This site on the GGDEF domain-containing protein from Ruminococcus sp. 5_1_39BFAA poses a problem of mixed chemistry. Hydrophobic side chains lie among acidic and basic ones, so an antibody Fv has to cover greasy surface without stranding a charge. Every binding effect described here is a prediction from modeled structures, not a measurement.

Target: MILDINNLKQINDRYGHRSGDRLIITAAEYIKKSFGQQGKCYRIGGDEFLVICRSCSEEQTANAVAALQEQIKNETGEKGISLQIAAGYAVQRQEDTAESLFQRADNCMYENKEKMKRACR

Starting Fv: VH: EVKLVESGGGLVQPGGSLRLSCATSGFTFSRYSMAWVRQPPGKALEWLAFISDPRNGGTTDYSASVKGRFTISRDNSQSILYLQMNTLRAEDSATYYCARSLNLLRLFLYWGQGTLVTVSA VL: QVLMTQTPLSLPVSLGDQASISCRSSQSEDDLFEISTLEWYLQKPGQSPKLLIYKEFFRASGVPDRFSGSGSGTDFTLKISRVEAEDLGVYYCFQYNGGQGTFGGGTKLEIK

This is the structural model for those sequences.
Amino acid sequence: MILDINNLKQINDRYGHRSGDRLIITAAEYIKKSFGQQGKCYRIGGDEFLVICRSCSEEQTANAVAALQEQIKNETGEKGISLQIAAGYAVQRQEDTAESLFQRADNCMYENKEKMKRACR
Amino acid sequence: EVKLVESGGGLVQPGGSLRLSCATSGFTFSRYSMAWVRQPPGKALEWLAFISDPRNGGTTDYSASVKGRFTISRDNSQSILYLQMNTLRAEDSATYYCARSLNLLRLFLYWGQGTLVTVSA
Amino acid sequence: QVLMTQTPLSLPVSLGDQASISCRSSQSEDDLFEISTLEWYLQKPGQSPKLLIYKEFFRASGVPDRFSGSGSGTDFTLKISRVEAEDLGVYYCFQYNGGQGTFGGGTKLEIK
């Protein structure tokens, strides 16, 4: 599963890089709270996170992602900061290689980022 | 068949410049992230730079040892990766490898055979 | 900056022995996530490096099951349950975290 922080550039531009760093830490805390016992969580870039769950079904993964996104929306919305996390995931299939599995997750995240842009306006 | 072929190495004086090229074939270049790694003779591998694929923004990362002197870039239409090396020093003498990567798996499954750069008075 | 410390620097073995190579990251354990992914590469003489293990414990395609990776926090281990002649060479650990990639100093696996 890939998670990307939406609007980080806008938040840095409006509130400064210290506010952006605090939001990254907040997102990391939510991700670890949501997935830390079910899988391994990695930070792979400044605003990108990877979660690997070895024994999760597609349904379990989809439900966990939806719950994470709702939890973040509720908690950050109460603080007056619009923090959104784009999520993409893939479940291993028989035909997957390591590269094809992670490319499918990356494609899913890219498509979901595009959908989130449309839904916001 | 995936192929990565480095070129542009050679003998150069300190303070000089070189541009390395990595010609690629056998895969859709624009779908992949790319990196440069070097190895001084008889010494350990050293990661130098990373460039993401266009869908992930074409962003770049540099090691502290080369930041400000080296520039990674890519020509997606010709499937070529570049490393512009300025202000070369004796410690930059190494075999330079290009490697194929992924934005999610910032690791190197496919490597070229390397091109030798020697910086000597 | 993150440093990757490999031990030992040289590991002489007899064929059939078990081998164990360690890698330690200097990254702070105060991070909210586990240390970013750790990879293991093997470089044979005159060759480009080859990926053995990615994300700490997944074997790359074609890598025999006698290779295994483990670790937690900042300490990681590559084990070879029964060394064969094709396993000889220099092993590197690698980590990419926060926009920085770092290789360890290498461990040369060689015959006694």

Binder residues are marked HC (heavy chain) or LC (light chain) and numbered sequentially along each chain. Unmarked residues belong to the target. The starting Fv is the first lead.

## Trial 1: HC 32, HC 56, LC 57

With HC Y32->F, HC N56->R and LC F57->E, the predicted association improves, and this variant becomes the current lead. In CDR-H2, HC R56 trades a hydrogen bond to D106 for salt bridges with E48 and D106, and packs against Y110. In CDR-L2, LC E57 pairs with K40 and R54, where phenylalanine only leaned on R54. HC F32 rests on Q103. Charge matching plausibly helps, though no replacement is isolated.

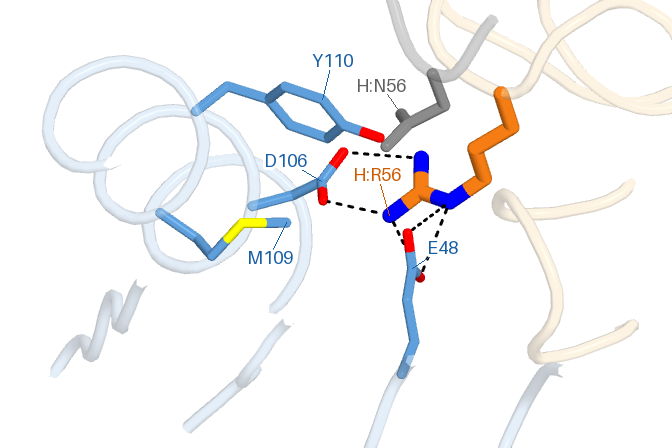
HC N56->R beside E48, D106, M109 and Y110, with the old side chain gray, the new one orange and target residues blue. Only one of the repeated predictions is pictured each time, with dashes for its possible hydrogen bonds; the description keeps to bonds found in a majority of the models.

## Trial 2: HC 56, 109, 110

With HC R56->F, HC L109->G and HC Y110->N in place, the binder is predicted to fall far short of the current lead. Modeling finds no reliable pose, so the new contacts are unknown. The replacements remove the arginine's charge and the CDR-H3 side chains that lay against E99, and either loss could matter.

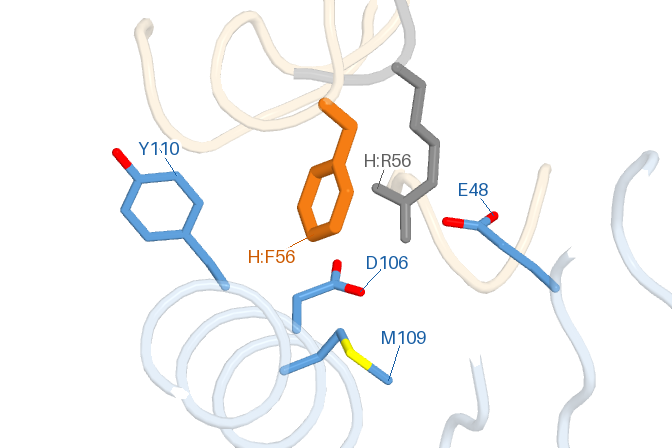
HC R56->F with E48, D106, M109 and Y110.

## Trial 3: HC 106, LC 34

The HC R106->K, LC E34->L variant's predicted affinity increases, making it the current lead. In CDR-L1, LC L34 gives up a backbone hydrogen bond with R43 and packs along K40, C41 and Y42. Leucine may suit this strand's nonpolar surfaces better than glutamate. HC K106 merely grazes I44, and the arginine had no stable contact.

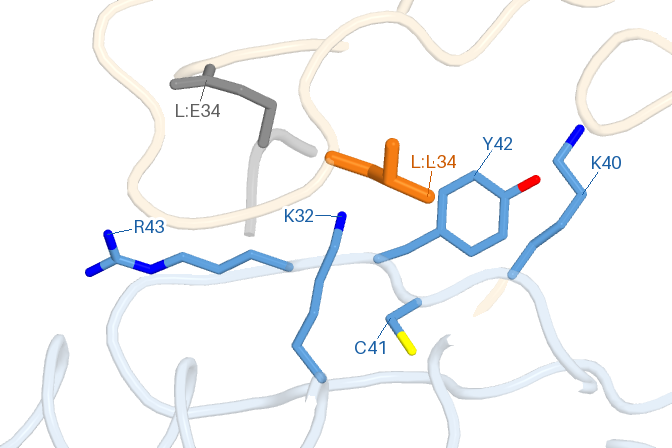
LC E34->L with K32, K40, C41, Y42 and R43.

## Trial 4: HC 31

HC R31->N seems to leave predicted affinity intact, and the current lead stays. The CDR-H1 arginine only brushes Q103 and N107, and asparagine still brushes Q103, so there is apparently little to lose.

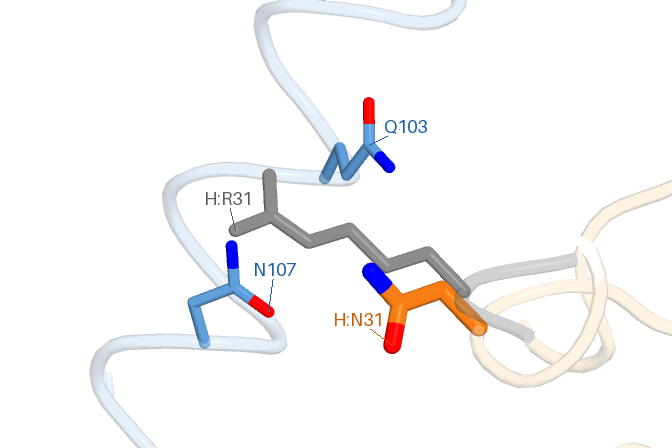
HC R31->N near Q103 and N107.

## Trial 5: LC 58

Should the binder carry LC F58->Y, its affinity is expected to fall, so the replacement is dropped. Both rings pack on I52 and R54, which leaves the decline unexplained locally. Elsewhere, HC L104 leaves I44, LC F33 leaves R43, and LC K55 loses its backbone hydrogen bond to K40. The added hydroxyl may shift the fit.

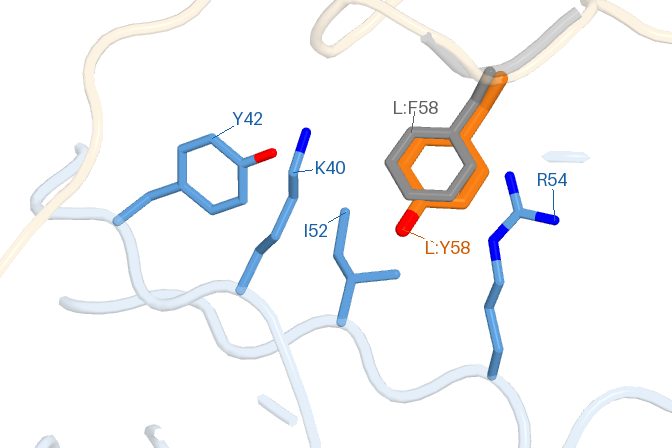
LC F58->Y with K40, Y42, I52 and R54.

## Trial 6: HC 32, HC 56, LC 54

With HC F32->G, HC R56->N and LC Y54->Q, the modeled association deteriorates sharply, and the current lead stands. No trustworthy pose emerges. The variant gives up the HC R56 charge, the ring on Q103 and the framework tyrosine covering A98 and F102. The starting Fv docks with HC N56, so that replacement alone is unlikely to explain the lost pose.

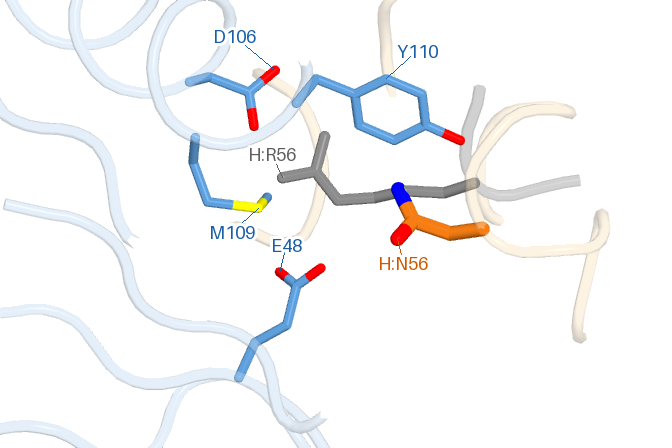
HC R56->N with E48, D106, M109 and Y110.

## Trial 7: HC 56, HC 110, LC 56

With HC R56->F, HC Y110->K and LC E56->L in place, the binder is predicted to trail the current lead badly. HC F56 still packs on Y110 but cannot form salt bridges with E48 and D106. LC L56 forfeits the salt bridge to K40 and the hydrogen bond to Y42. HC K110, like the tyrosine, hardly reaches E99. Removing charged partners from both chains is the likely cost.

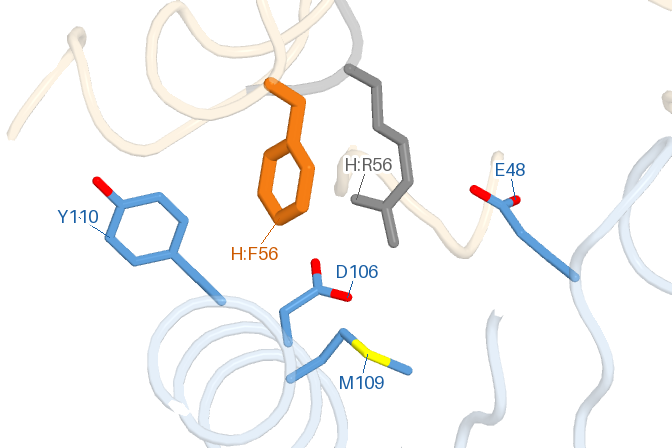
HC R56->F shown against E48, D106, M109 and Y110.

## Trial 8: HC 106, LC 32, LC 56

The HC K106->D, LC L32->N, LC E56->Y variant's computed affinity drops steeply, and it is set aside. LC Y56 only skims K40, without the glutamate's bonds to K40 and Y42. HC D106 and LC N32 lose their predecessors' light contacts, with I44 and with I25 and A28 respectively. This again suggests that LC 56 needs its acid, although the other replacements may contribute.

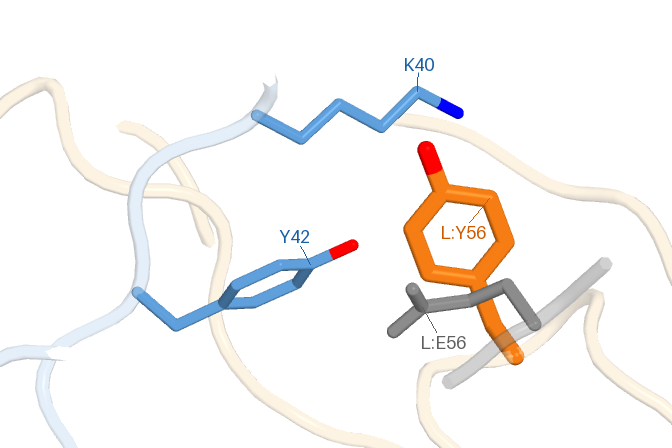
LC E56->Y beside K40 and Y42.

## Trial 9: LC 32, 37, 54

LC L32->F, LC T37->R and LC Y54->P together seem to diminish predicted affinity, and none is kept. No new side chain holds a stable contact. Packing is lost from LC 37 on Y42 and from LC 54 on A98 and F102, while HC L104 slips off I2, F102 and D106. Reduced hydrophobic cover probably outweighs the new packing by HC F32, HC L102 and HC N103.

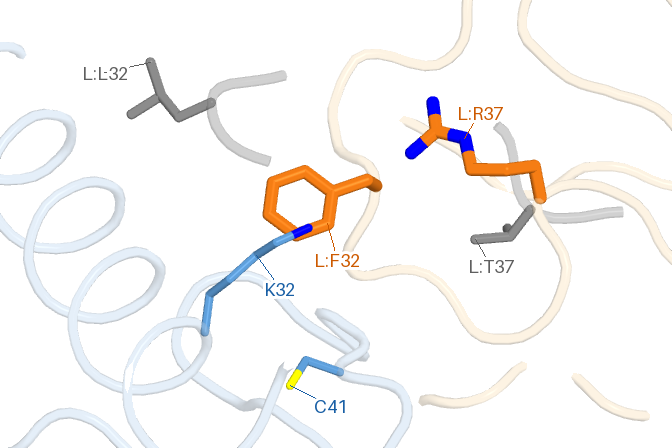
LC L32->F and LC T37->R near K32 and C41, with the old binder laid onto the new pose.

## Trial 10: HC 104, LC 58

Should the binder carry HC L104->R and LC F58->L, its affinity is expected to hold steady, so the current lead remains. In CDR-H3, HC R104 leaves I2, F102 and D106, packs on I44 and G45, and forms salt bridges with D47 and E48. LC L58 barely reaches I52 and R54. The new ion pairs may offset the lost packing.

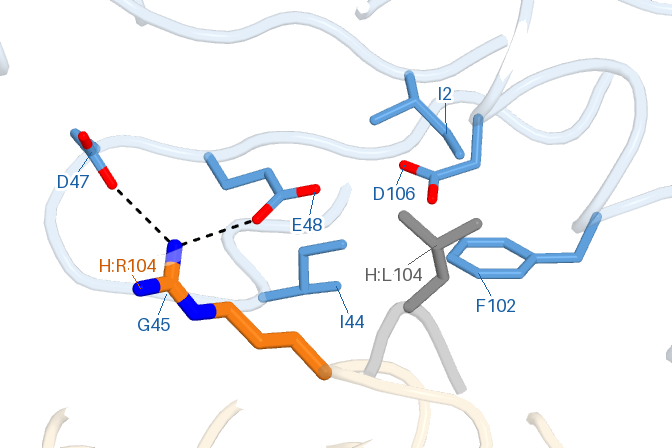
HC L104->R among I2, I44, G45, D47, E48, F102 and D106.

## Trial 11: HC 56, 110

With HC R56->K and HC Y110->R, the predicted association weakens, and neither is adopted. HC K56 keeps the salt bridge to E48 but loses D106 and the packing on Y110. HC 110 remains marginal to E99. Positive charge alone seems insufficient, perhaps because arginine's broad guanidinium can span acids that lysine cannot.

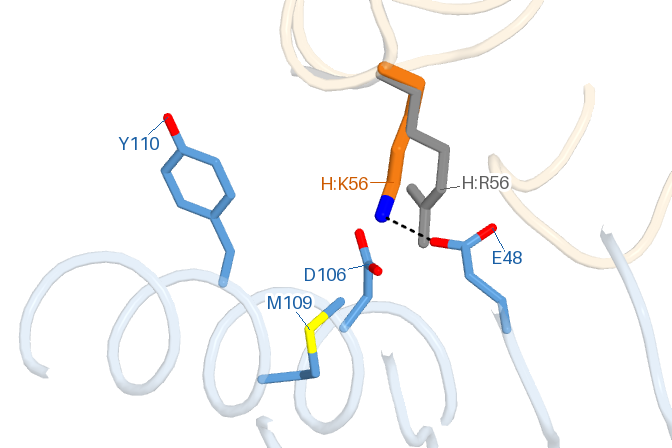
HC R56->K with E48, D106, M109 and Y110.

## Trial 12: HC 104

With HC L104->F in place, the binder is predicted to outbind the current lead, which it replaces. The ring keeps I2, I44 and D106 but lets go of F102. HC L102 now packs on F102, and HC N103 settles against E99 and hydrogen-bonds to its backbone. Although some contacts elsewhere lapse, the larger side chain appears to seat CDR-H3 better.

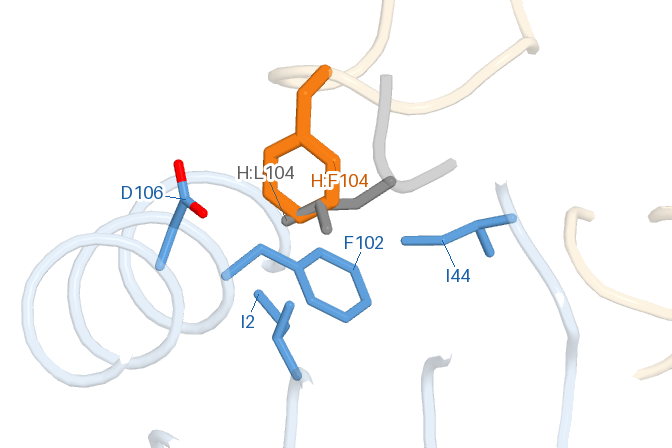
HC L104->F with I2, I44, F102 and D106, the old binder laid onto the new pose.

## Trial 13: HC 100

The HC R100->H variant's predicted affinity decreases, and the arginine stays. Histidine, shorter and mostly neutral, scarcely touches E99, where arginine forms a salt bridge. HC N103 also loses its hold on E99. This lone replacement points to the value of that ion pair.

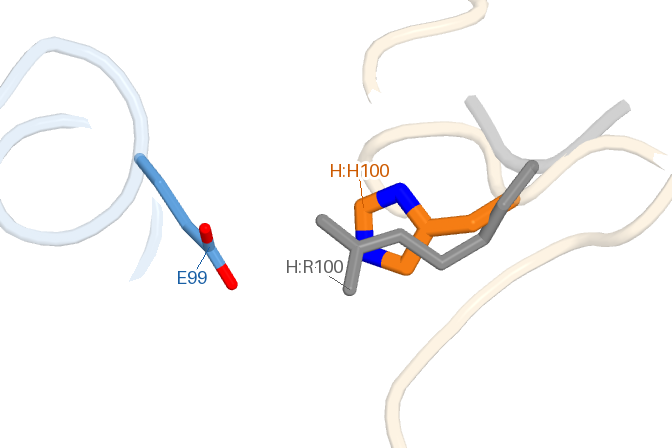
HC R100->H beside E99.

## Trial 14: LC 31, 35, 37

LC D31->R, LC I35->D and LC T37->S seem to enhance predicted affinity, and all enter the current lead. Isoleucine packed only on Y42, whereas LC D35 also packs on K40 and hydrogen-bonds to the C41 backbone, partly through its own backbone. LC S37 gains Y42, and LC L32 reaches I24 and R43. LC 31 has no stable contact before or after. A closer fit of CDR-L1 to the strand may explain the shared gain.

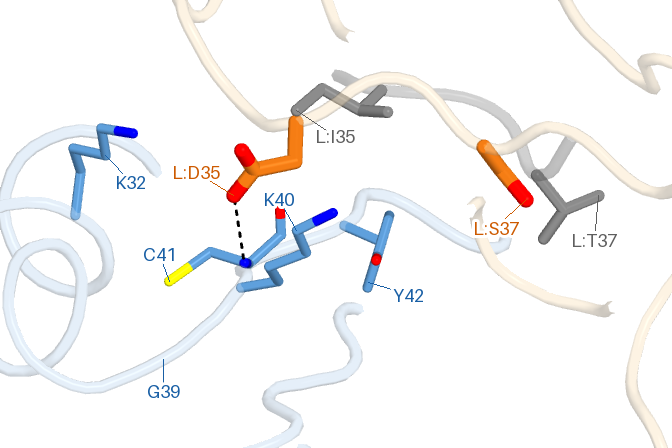
LC I35->D and LC T37->S with K32, G39, K40, C41 and Y42.

## Trial 15: HC 103, LC 57

Should the binder carry HC N103->F and LC E57->W, its affinity is expected to fall, so both are discarded. HC F103 packs on Q103, giving up F102 and the hydrogen bond to the E99 backbone. LC W57 rests on K40 without the salt bridges to K40 and R54, and LC E56 loses its bridge too. Aromatic bulk seems a poor substitute for these polar bonds.

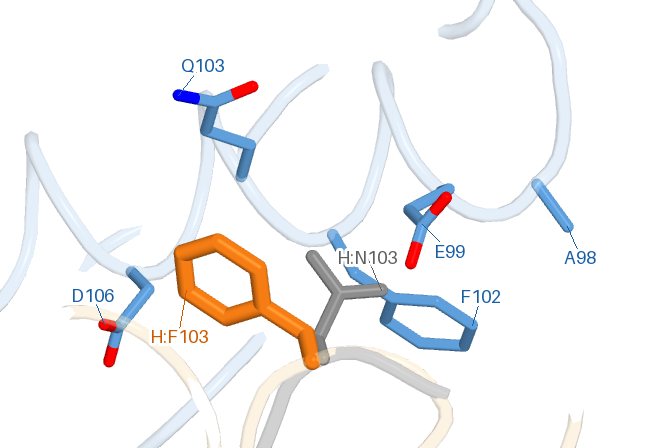
HC N103->F with A98, E99, F102, Q103 and D106.

## Trial 16: HC 31

With HC R31->H, the modeled association holds, and the current lead is unchanged. Both side chains just graze Q103. As with asparagine, the result suggests a peripheral, tolerant position.

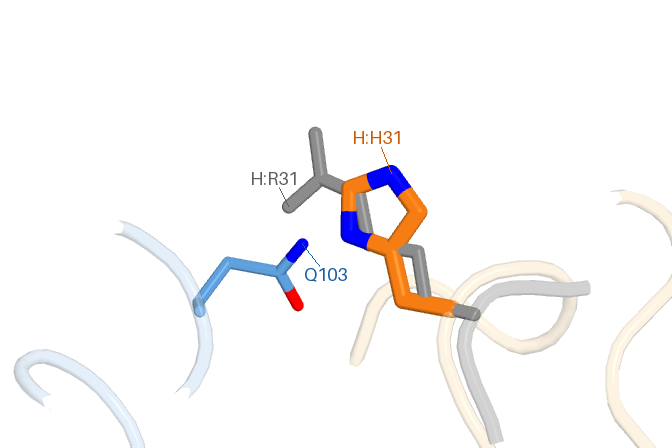
HC R31->H near Q103.

## Trial 17: HC 32

With HC F32->Y in place, the binder is predicted to match the current lead, which is retained. The restored hydroxyl hydrogen-bonds to E99, which phenylalanine hardly touches. The bond may only repay the cost of shedding water. The tie also hints that trial 1's gain came from its other replacements.

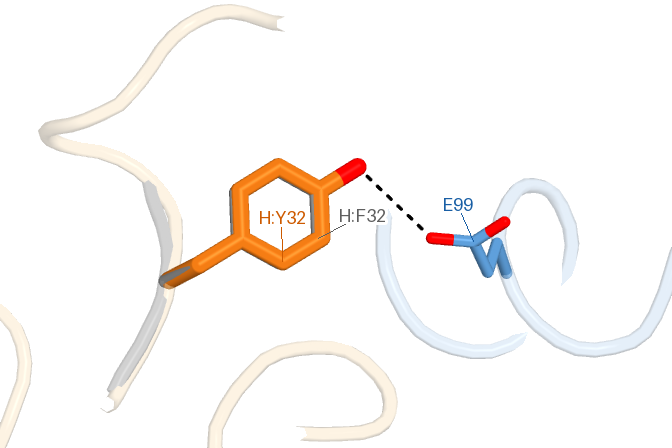
HC F32->Y beside E99.

## What the site asks for

The best design is the lead from trial 14, with a confidently modeled interface and far better predicted binding than the start. It carries HC Y32->F, N56->R, L104->F and R106->K, and LC D31->R, E34->L, I35->D, T37->S and F57->E.

Final Fv: VH: EVKLVESGGGLVQPGGSLRLSCATSGFTFSRFSMAWVRQPPGKALEWLAFISDPRRGGTTDYSASVKGRFTISRDNSQSILYLQMNTLRAEDSATYYCARSLNFLKLFLYWGQGTLVTVSA VL: QVLMTQTPLSLPVSLGDQASISCRSSQSEDRLFLDSSLEWYLQKPGQSPKLLIYKEEFRASGVPDRFSGSGSGTDFTLKISRVEAEDLGVYYCFQYNGGQGTFGGGTKLEIK

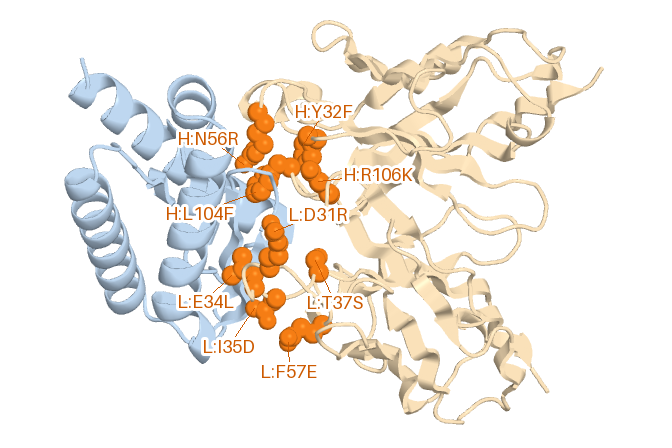
The final complex, with the target pale blue, the binder pale orange and side chains that differ from the start as orange spheres.

The predictions favor matched charges around a hydrophobic patch. On the acidic side, they favor arginine at HC 56 for E48 and D106, and at HC 100 for E99. On the basic side, they favor glutamate at LC 56 for K40 and at LC 57 for K40 and R54. Only HC 100 among these is tested alone.

For the patch of I2, I44 and F102, the models prefer phenylalanine at HC 104, supported by HC L102, HC L105 and LC Y54, with HC N103 bonding to the E99 backbone. Around the strand from K40 to R43, they favor leucine at LC 34, aspartate at LC 35 and a small residue at LC 37. HC 31 tolerates varied side chains, and HC 32 accepts phenylalanine or tyrosine.

The predictions argue against tyrosine at LC 58 and histidine at HC 100. From combined replacements, they also caution against lysine at HC 56, losing the ring at LC 54, and exchanging established salt bridges for hydrophobic bulk.